# Single replacements in a nanobody against an enterobacterial DUF1311 protein

The starting design was a 112-residue nanobody (VHH) directed at a DUF1311 domain-containing protein from Enterobacteriaceae. All structures and outcomes here were computed, and none was measured in a laboratory. Residues are numbered sequentially along each chain, not by an antibody scheme.

Target sequence: MKLNIILSTLLLTVSCAGSAASFDCHRATGTDEKTICTDRQLSELDTEMAIKYHWLKGLAGMGVAGEMEDTQRAWLKKRQSCGSDSACLRTRYRQRIQALDKIYDSIPGPVI

Starting design: EVQLVESGGGLVQAGGSLRLSCVASGITVGSAVLAWYRQPPGNERDWVATILLNLTKYADSVKGRFTVSRDNAKNTLYLQMNSLEPEDTATYYCWDKQTKIWGQGTLVTVSS

The two are predicted to dock like this:
Amino acid sequence: MKLNIILSTLLLTVSCAGSAASFDCHRATGTDEKTICTDRQLSELDTEMAIKYHWLKGLAGMGVAGEMEDTQRAWLKKRQSCGSDSACLRTRYRQRIQALDKIYDSIPGPVI
Amino acid sequence: EVQLVESGGGLVQAGGSLRLSCVASGITVGSAVLAWYRQPPGNERDWVATILLNLTKYADSVKGRFTVSRDNAKNTLYLQMNSLEPEDTATYYCWDKQTKIWGQGTLVTVSS
Repeated sequence: MKLNIILSTLLLTVSCAGSAASFDCHRATGTDEKTICTDRQLSELDTEMAIKYHWLKGLAGMGVAGEMEDTQRAWLKKRQSCGSDSACLRTRYRQRIQALDKIYDSIPGPVI
Repeated sequence: EVQLVESGGGLVQAGGSLRLSCVASGITVGSAVLAWYRQPPGNERDWVATILLNLTKYADSVKGRFTVSRDNAKNTLYLQMNSLEPEDTATYYCWDKQTKIWGQGTLVTVSS
């Protein structure tokens, strides 16, 4: 649920930092997380992924939403294995975003 | 307080183009799920388009002619309408999924 709280209650629009990431950079301990927090492109990719994940989970049916939670967890492990390799991290994010975009394509309009 | 204000409607000849704006306050357009609807005279409100970040969907009747977009700096949603037909005559509304708030609408009249 942590992502939902951040998105729904914060709307921090902290705009200024370009950091509305799926995790708290002040509490980041992993090398992947630290790298994301210091790289604007990665931080922006994380923001895009987080927003899409949040909305799509609510727009999809219960079975798809459950699968999204499972695949998100597996994806996070793959991201973690990149460590501080920025190219690896960018690839992981772009692949995850593409997967989320495919889920969006499968939702019939009007996407309530 | 969430508020959506449409503008840009008017009278246009068939085959013409028009760009509608929806200025938002109380929500952040850049992370919201937003939609355009239209209500032809004497008819029910019909879905036109939805946007989530870079992801869009359109009703079949407007595909290829209408484009939804946004300007995050101005907190504004747009609907570019090309190749307008008399059947596009309607009051156009923007709508926010999170809050379920509608704008007041802007009238588009397409004359033959």

The binder sat against a largely helical surface. In CDR2, Leu52, Leu53, Asn54 and Leu55 covered a patch formed by target Glu48, Ile51, Lys52, Trp55, Asp101 and Tyr104, while Lys57 hydrogen-bonded to the target backbone at Tyr104, Asp105 and Ile107. Ser31 and Val33 of CDR1 and Lys97 and Gln98 of CDR3 gathered around target Trp55. Framework Trp47 rested on target Gly109 and Pro110.

Each candidate made one replacement in the best design so far.

## 1. N54L

Binder Asn54, in CDR2, hydrogen-bonded to target Lys52. If tested, N54L was expected to come out far behind the starting design. The candidate had no reliable pose, so its contacts could not be read. Leucine cannot accept the hydrogen bond and probably suited this charged patch poorly.

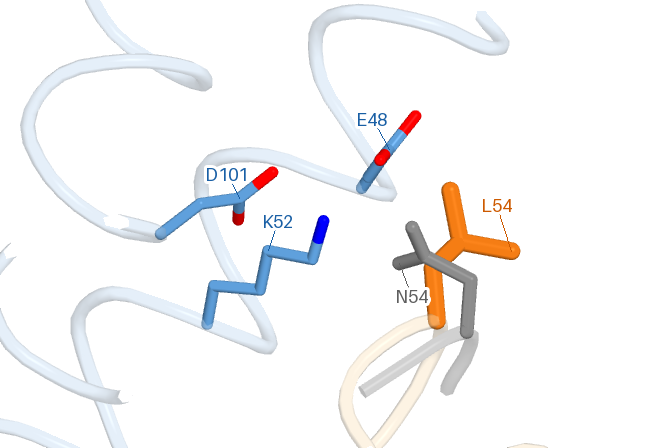
N54L laid onto the earlier design's pose near target Glu48, Lys52 and Asp101, with the old side chain gray, the new one orange and target residues blue. The close-ups each come from a single predicted structure, whose polar contacts are dashed; the text counts only contacts that most of the models share.

## 2. T50W

Binder Thr50, in CDR2, only grazed target Tyr104 and Pro110. Carrying T50W, the binder was predicted to bind far worse than the starting design. Tryptophan lay against target Leu59, Tyr104 and Pro110, but binder Leu52 lost its contact with Tyr104. The bulky ring may have disturbed the existing fit.

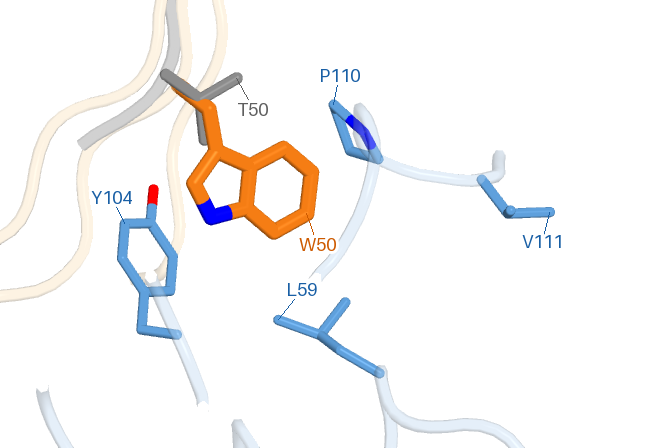
T50W with target Leu59, Tyr104, Pro110 and Val111.

## 3. V33A

Binder Val33, in CDR1, packed against target Trp55. Compared with the starting design, V33A was predicted to reduce affinity sharply. Alanine still touched Trp55, and binder Trp95 gained contact with target Ile112. However, binder Ser31 lost its backbone hydrogen bond to Trp55, and binder Leu52 left target Tyr104. Valine's extra bulk probably helped hold these neighboring contacts in register.

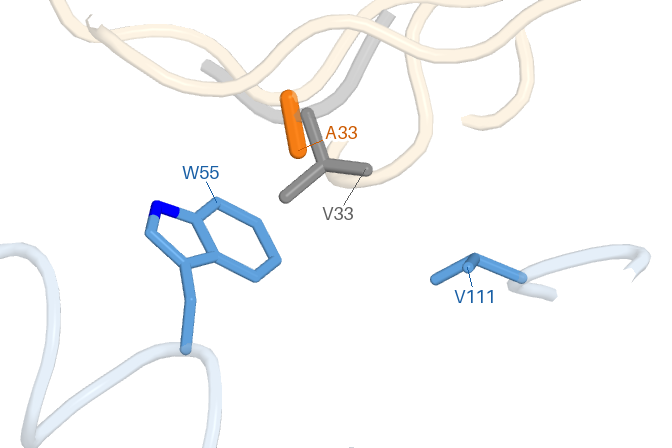
V33A with target Trp55 and Val111.

## 4. L53Q

Binder Leu53, in CDR2, lay across target Glu48, Ile51 and Lys52. In a test, L53Q was expected to fall well short of the starting design. No dependable pose emerged. A polar amide was plausibly a poor substitute against Ile51 and the hydrocarbon stems of the charged residues beside it.

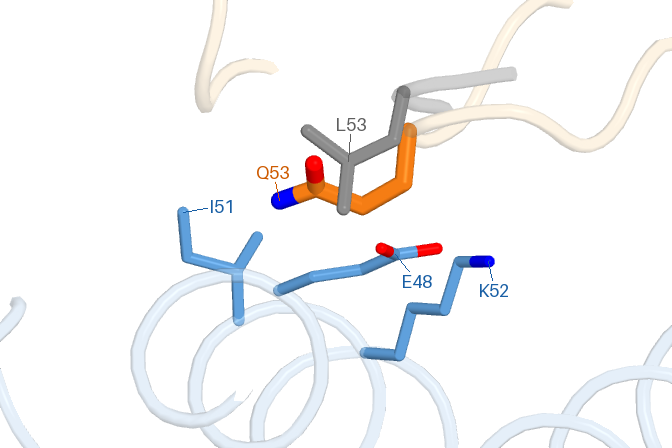
L53Q laid onto the earlier design's pose near target Glu48, Ile51 and Lys52.

## 5. K97R

Binder Lys97, in CDR3, packed against target Trp55, Leu59 and Ile112. With K97R, the binder was predicted to bind better than the starting design, and the replacement was carried forward. Arginine touched the same residues, so the contacts alone did not explain the gain. Its flat guanidinium group may have offered more surface to the tryptophan ring while keeping the positive charge.

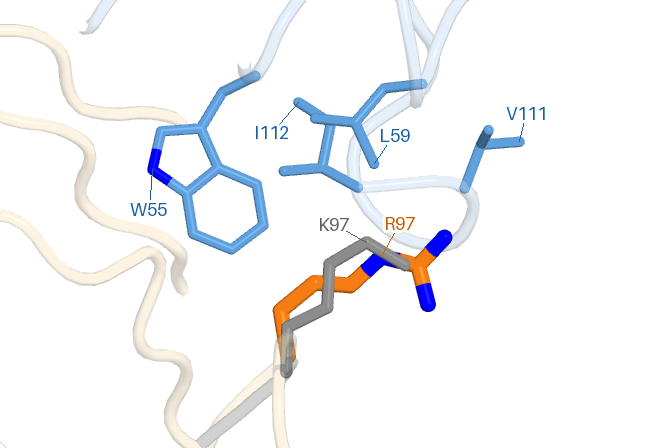
K97R with target Trp55, Leu59, Val111 and Ile112.

## 6. T50N

In the design carrying K97R, binder Thr50 rested against target Ile112. Compared with that design, T50N was predicted to enhance affinity, and it was kept. Asparagine also rested against Ile112, leaving no evident cause for the gain. A compact, neutral amide may simply have fitted the space better.

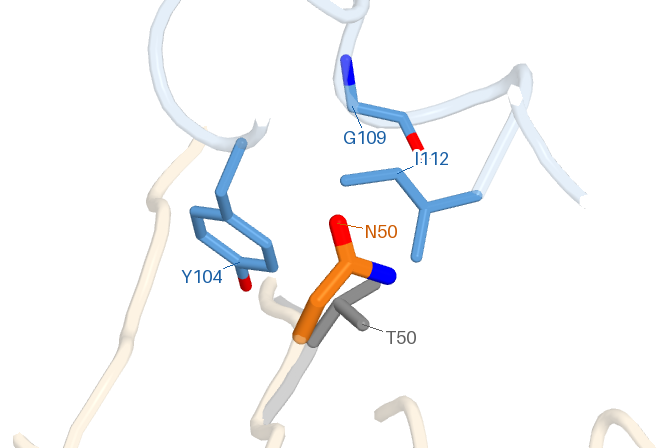
T50N with target Tyr104, Gly109 and Ile112.

## 7. L53K

Binder Leu53 still spanned target Glu48, Ile51 and Lys52. If tested, L53K was expected to finish far behind the best design so far, which held K97R and T50N. Lysine retained only the Ile51 contact and formed no salt bridge with Glu48. Together with the glutamine result, this suggested that the position needed a nonpolar side chain.

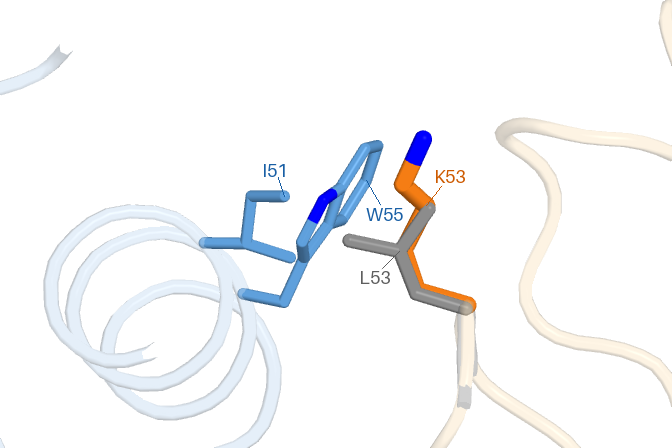
L53K with target Ile51 and Trp55, the old binder laid onto the new pose.

## 8. Q98E

Binder Gln98, in CDR3, packed against target Trp55. Carrying Q98E, the binder was predicted to bind worse than the best design so far. Glutamate kept the contact and has nearly the same shape, which pointed to its charge. A carboxylate is costly to shield from water and is a poor partner for an electron-rich aromatic face.

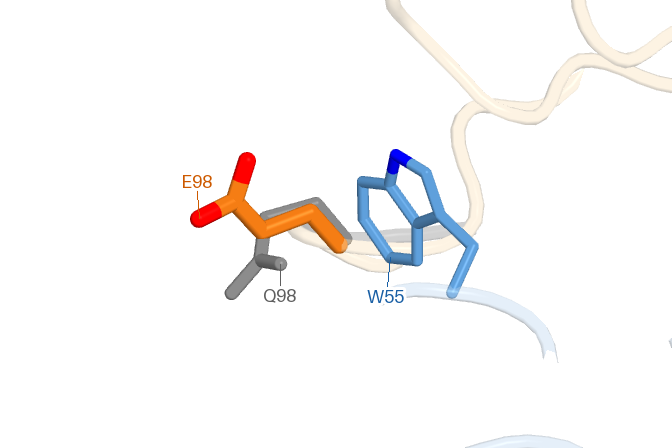
Q98E with target Trp55.

## 9. N54M

This replacement returned to binder Asn54 and its hydrogen bond with target Lys52. Relative to the best design so far, N54M was predicted to lower affinity greatly. Methionine lost the bond and only brushed target Glu48. Binder Leu52, Leu55 and Lys57 gained contacts with target Leu56, Tyr104 and Asp105, respectively, but these apparently did not make up for the missing polar partner.

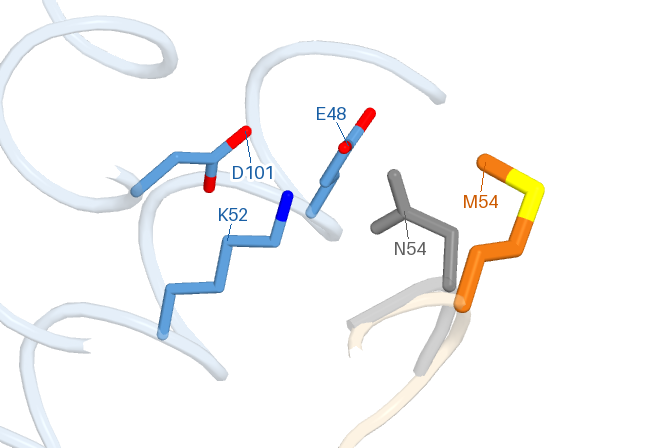
N54M with target Glu48, Lys52 and Asp101.

## 10. Q98K

Binder Gln98, lying against target Trp55, was changed to lysine. If tested, Q98K was expected to come out about level with the best design so far, and glutamine stayed. Lysine maintained the Trp55 contact. The position thus appeared to tolerate positive charge, supporting the idea that glutamate's negative charge had been the difficulty.

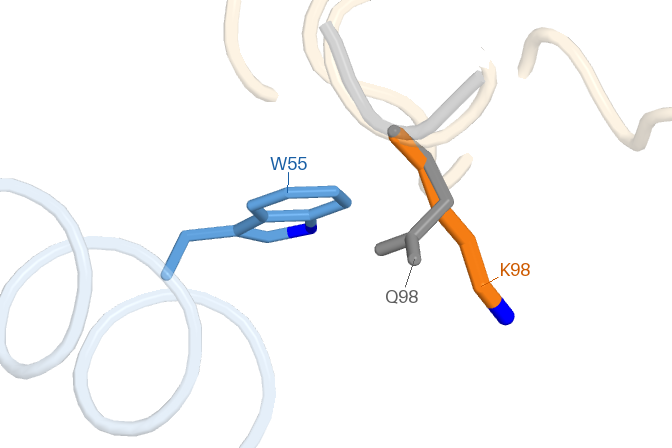
Q98K with target Trp55.

## 11. T28P

Binder Thr28, in CDR1, had no persistent contact with the target. With T28P, the binder was predicted to bind much like the best design so far, and the replacement was not kept. Proline made no lasting contact either. Any stiffening of the loop seemed to matter little away from the interface.

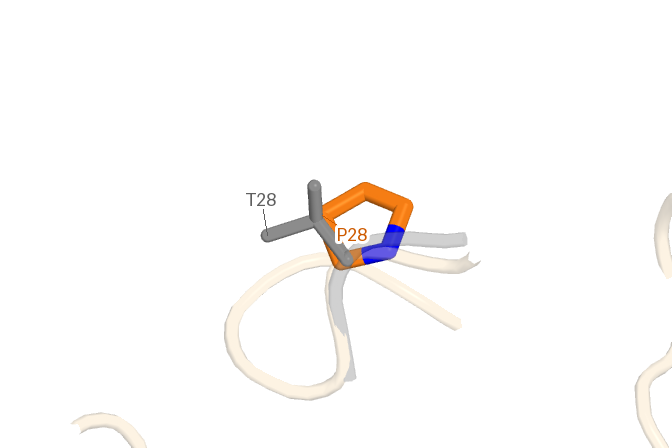
T28P, with no target residue close enough to be drawn.

## 12. L55F

Binder Leu55, in CDR2, sat among target Lys52, Asp101 and Tyr104. Compared with the best design so far, L55F was predicted to reduce affinity steeply. Phenylalanine kept Asp101 and Tyr104 but lost Lys52, while binder Asn50 gained a hydrogen bond to Tyr104. The rigid ring probably fitted poorly in a space that suited leucine.

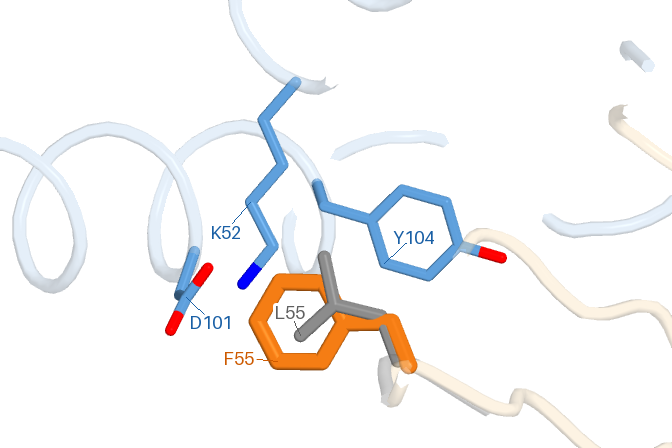
L55F with target Lys52, Asp101 and Tyr104.

## 13. N50E

Binder Asn50, introduced earlier, touched target Ile112. In a test, N50E was expected to trail the best design so far by a wide margin. Glutamate hydrogen-bonded to target Tyr104, but both it and binder Lys57 were now out of contact with Ile112. A longer, charged side chain in these mostly nonpolar surroundings likely cost more than the bond returned.

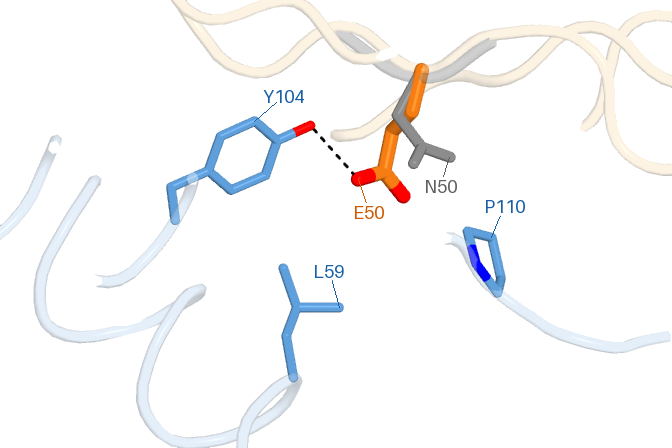
N50E with target Leu59, Tyr104 and Pro110, the old binder laid onto the new pose.

## 14. G30F

Binder Gly30, in CDR1, made no consistent contact with the target. Carrying G30F, the binder was predicted to bind better than the best design so far, and the replacement joined K97R and T50N. Phenylalanine reached target Ile51, and the contact of binder Arg97 with target Trp55, also seen when arginine was introduced, reappeared. The ring probably extended the nonpolar interface at an edge with room to spare.

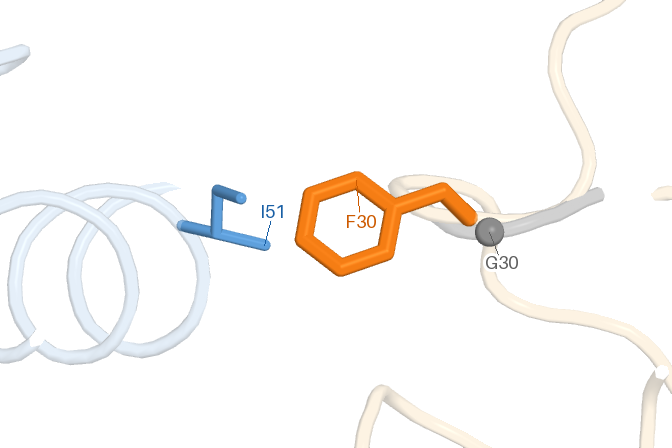
G30F with target Ile51.

## 15. N54Y

Binder Asn54 remained hydrogen-bonded to target Lys52. Compared with the best design so far, now including G30F, N54Y was predicted to reduce affinity. Tyrosine hydrogen-bonded to target Glu48, Lys52 and Asp101 and packed against Glu48 and Lys52, while binder Leu55 gained a backbone hydrogen bond to target Tyr104. These additions did not explain the decline. The hydroxyl may have made the setback milder than with leucine or methionine, while asparagine may have better suited the loop's turn.

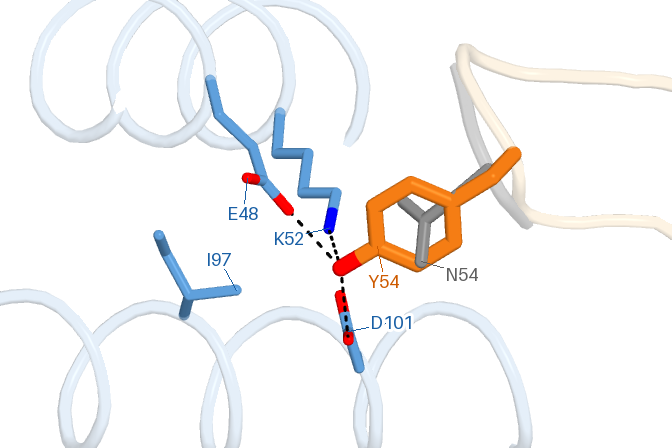
N54Y with target Glu48, Lys52, Ile97 and Asp101.

## 16. L52F

Binder Leu52, in CDR2, bridged target Trp55 and Tyr104. If tested, L52F was expected to land far behind the best design so far. Phenylalanine kept both partners and added target Ile51 and Lys52, so no lost contact accounted for the result. The larger ring may have crowded the center of the interface.

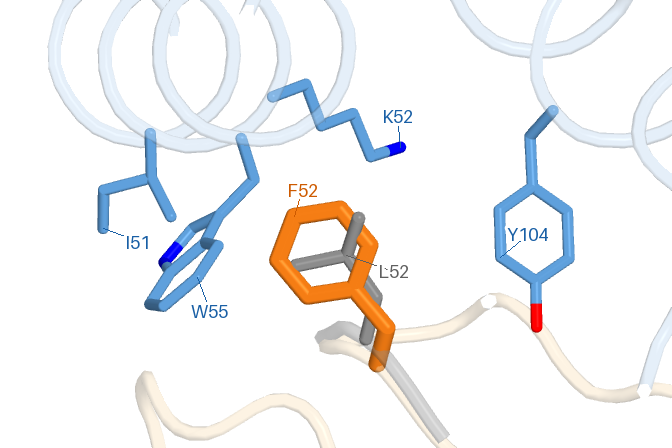
L52F with target Ile51, Lys52, Trp55 and Tyr104.

## 17. L55Y

Binder Leu55 again started from its place against target Lys52, Asp101 and Tyr104. With L55Y, the binder was predicted to bind far worse than the best design so far. Tyrosine kept these contacts, reached target Leu56 and hydrogen-bonded to both the side chain and backbone of Asp101. Binder Leu52, however, lost target Tyr104. As with phenylalanine, a ring here seemed to upset the surrounding fit.

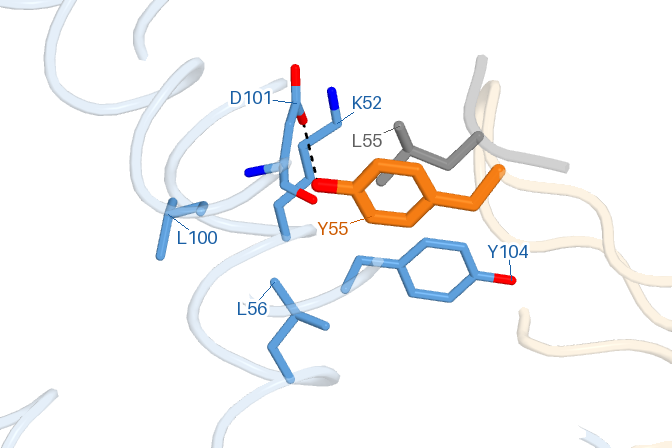
L55Y with target Lys52, Leu56, Leu100, Asp101 and Tyr104.

## 18. R97S

Binder Arg97 lay along target Trp55, Leu59 and Ile112. Relative to the best design so far, R97S was predicted to weaken binding. Serine only skimmed Trp55 and Ile112 and no longer reached Leu59. It presumably lacked the length to cover this surface, and it also gave up any attraction between a positive charge and the tryptophan ring.

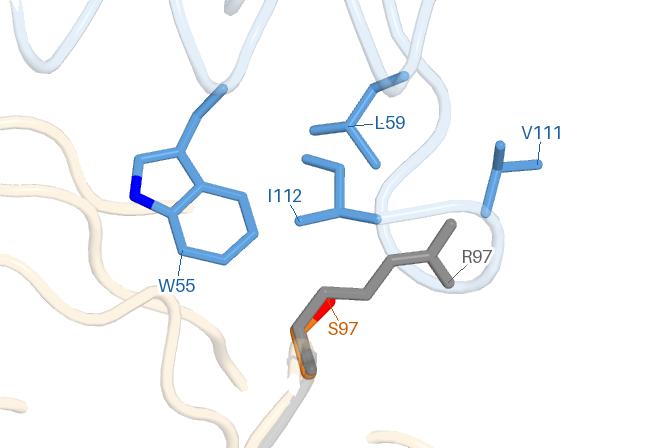
R97S with target Trp55, Leu59, Val111 and Ile112.

## 19. L55I

Binder Leu55, packed against target Lys52, Asp101 and Tyr104, was exchanged for its isomer. If tested, L55I was expected to come out behind the best design so far. Isoleucine kept the same partners and binder Leu52 gained contact with target Lys52, so the contacts left the decline unexplained. The setback was smaller than with either aromatic residue, suggesting that size mattered most but that branching near the backbone also carried a cost.

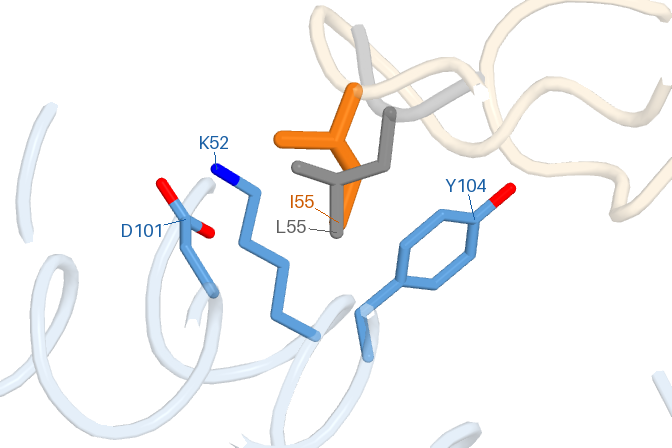
L55I with target Lys52, Asp101 and Tyr104.

## Final design

The best design overall combined G30F, T50N and K97R. Its modelled interface was confident, and it was predicted to bind far better than the starting design.

Final sequence: EVQLVESGGGLVQAGGSLRLSCVASGITVFSAVLAWYRQPPGNERDWVANILLNLTKYADSVKGRFTVSRDNAKNTLYLQMNSLEPEDTATYYCWDRQTKIWGQGTLVTVSS

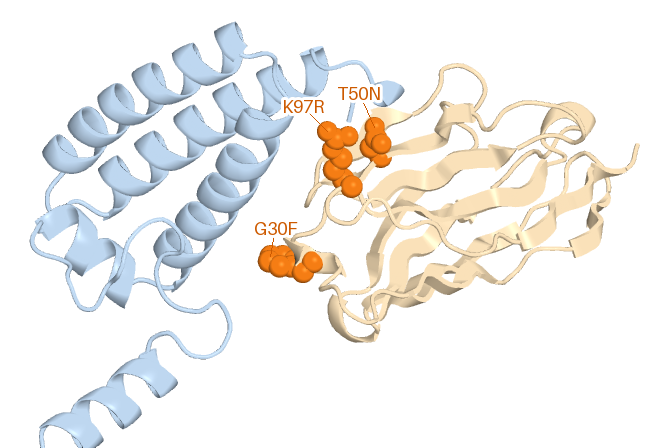
The whole final complex, with the target pale blue, the binder pale orange and the side chains that differ from the start as orange spheres.

## What the target wants from a binder

The predictions favored a closely fitted CDR2: leucines at binder positions 52, 53 and 55 against target Ile51, Lys52, Trp55 and Tyr104, and a small polar asparagine at 54 to hydrogen-bond with Lys52. Position 50 did best with a compact, neutral asparagine beside target Ile112.

Around target Trp55, they favored valine over alanine at binder position 33, a long, positively charged arginine at 97, and glutamine or lysine at 98. Phenylalanine at 30 added useful coverage of target Ile51 at the rim. Binder Ser31, Trp47 and Lys57 also contributed contacts but were never varied.

The predictions disfavored aromatic rings at binder positions 50, 52, 54 and 55, polar or charged residues at 53, nonpolar ones at 54, glutamate at 50 or 98, and short side chains at 33 or 97. Extra contacts within the already packed CDR2 were no guarantee of better predicted binding, and the only large ring that helped was placed at the edge of the interface.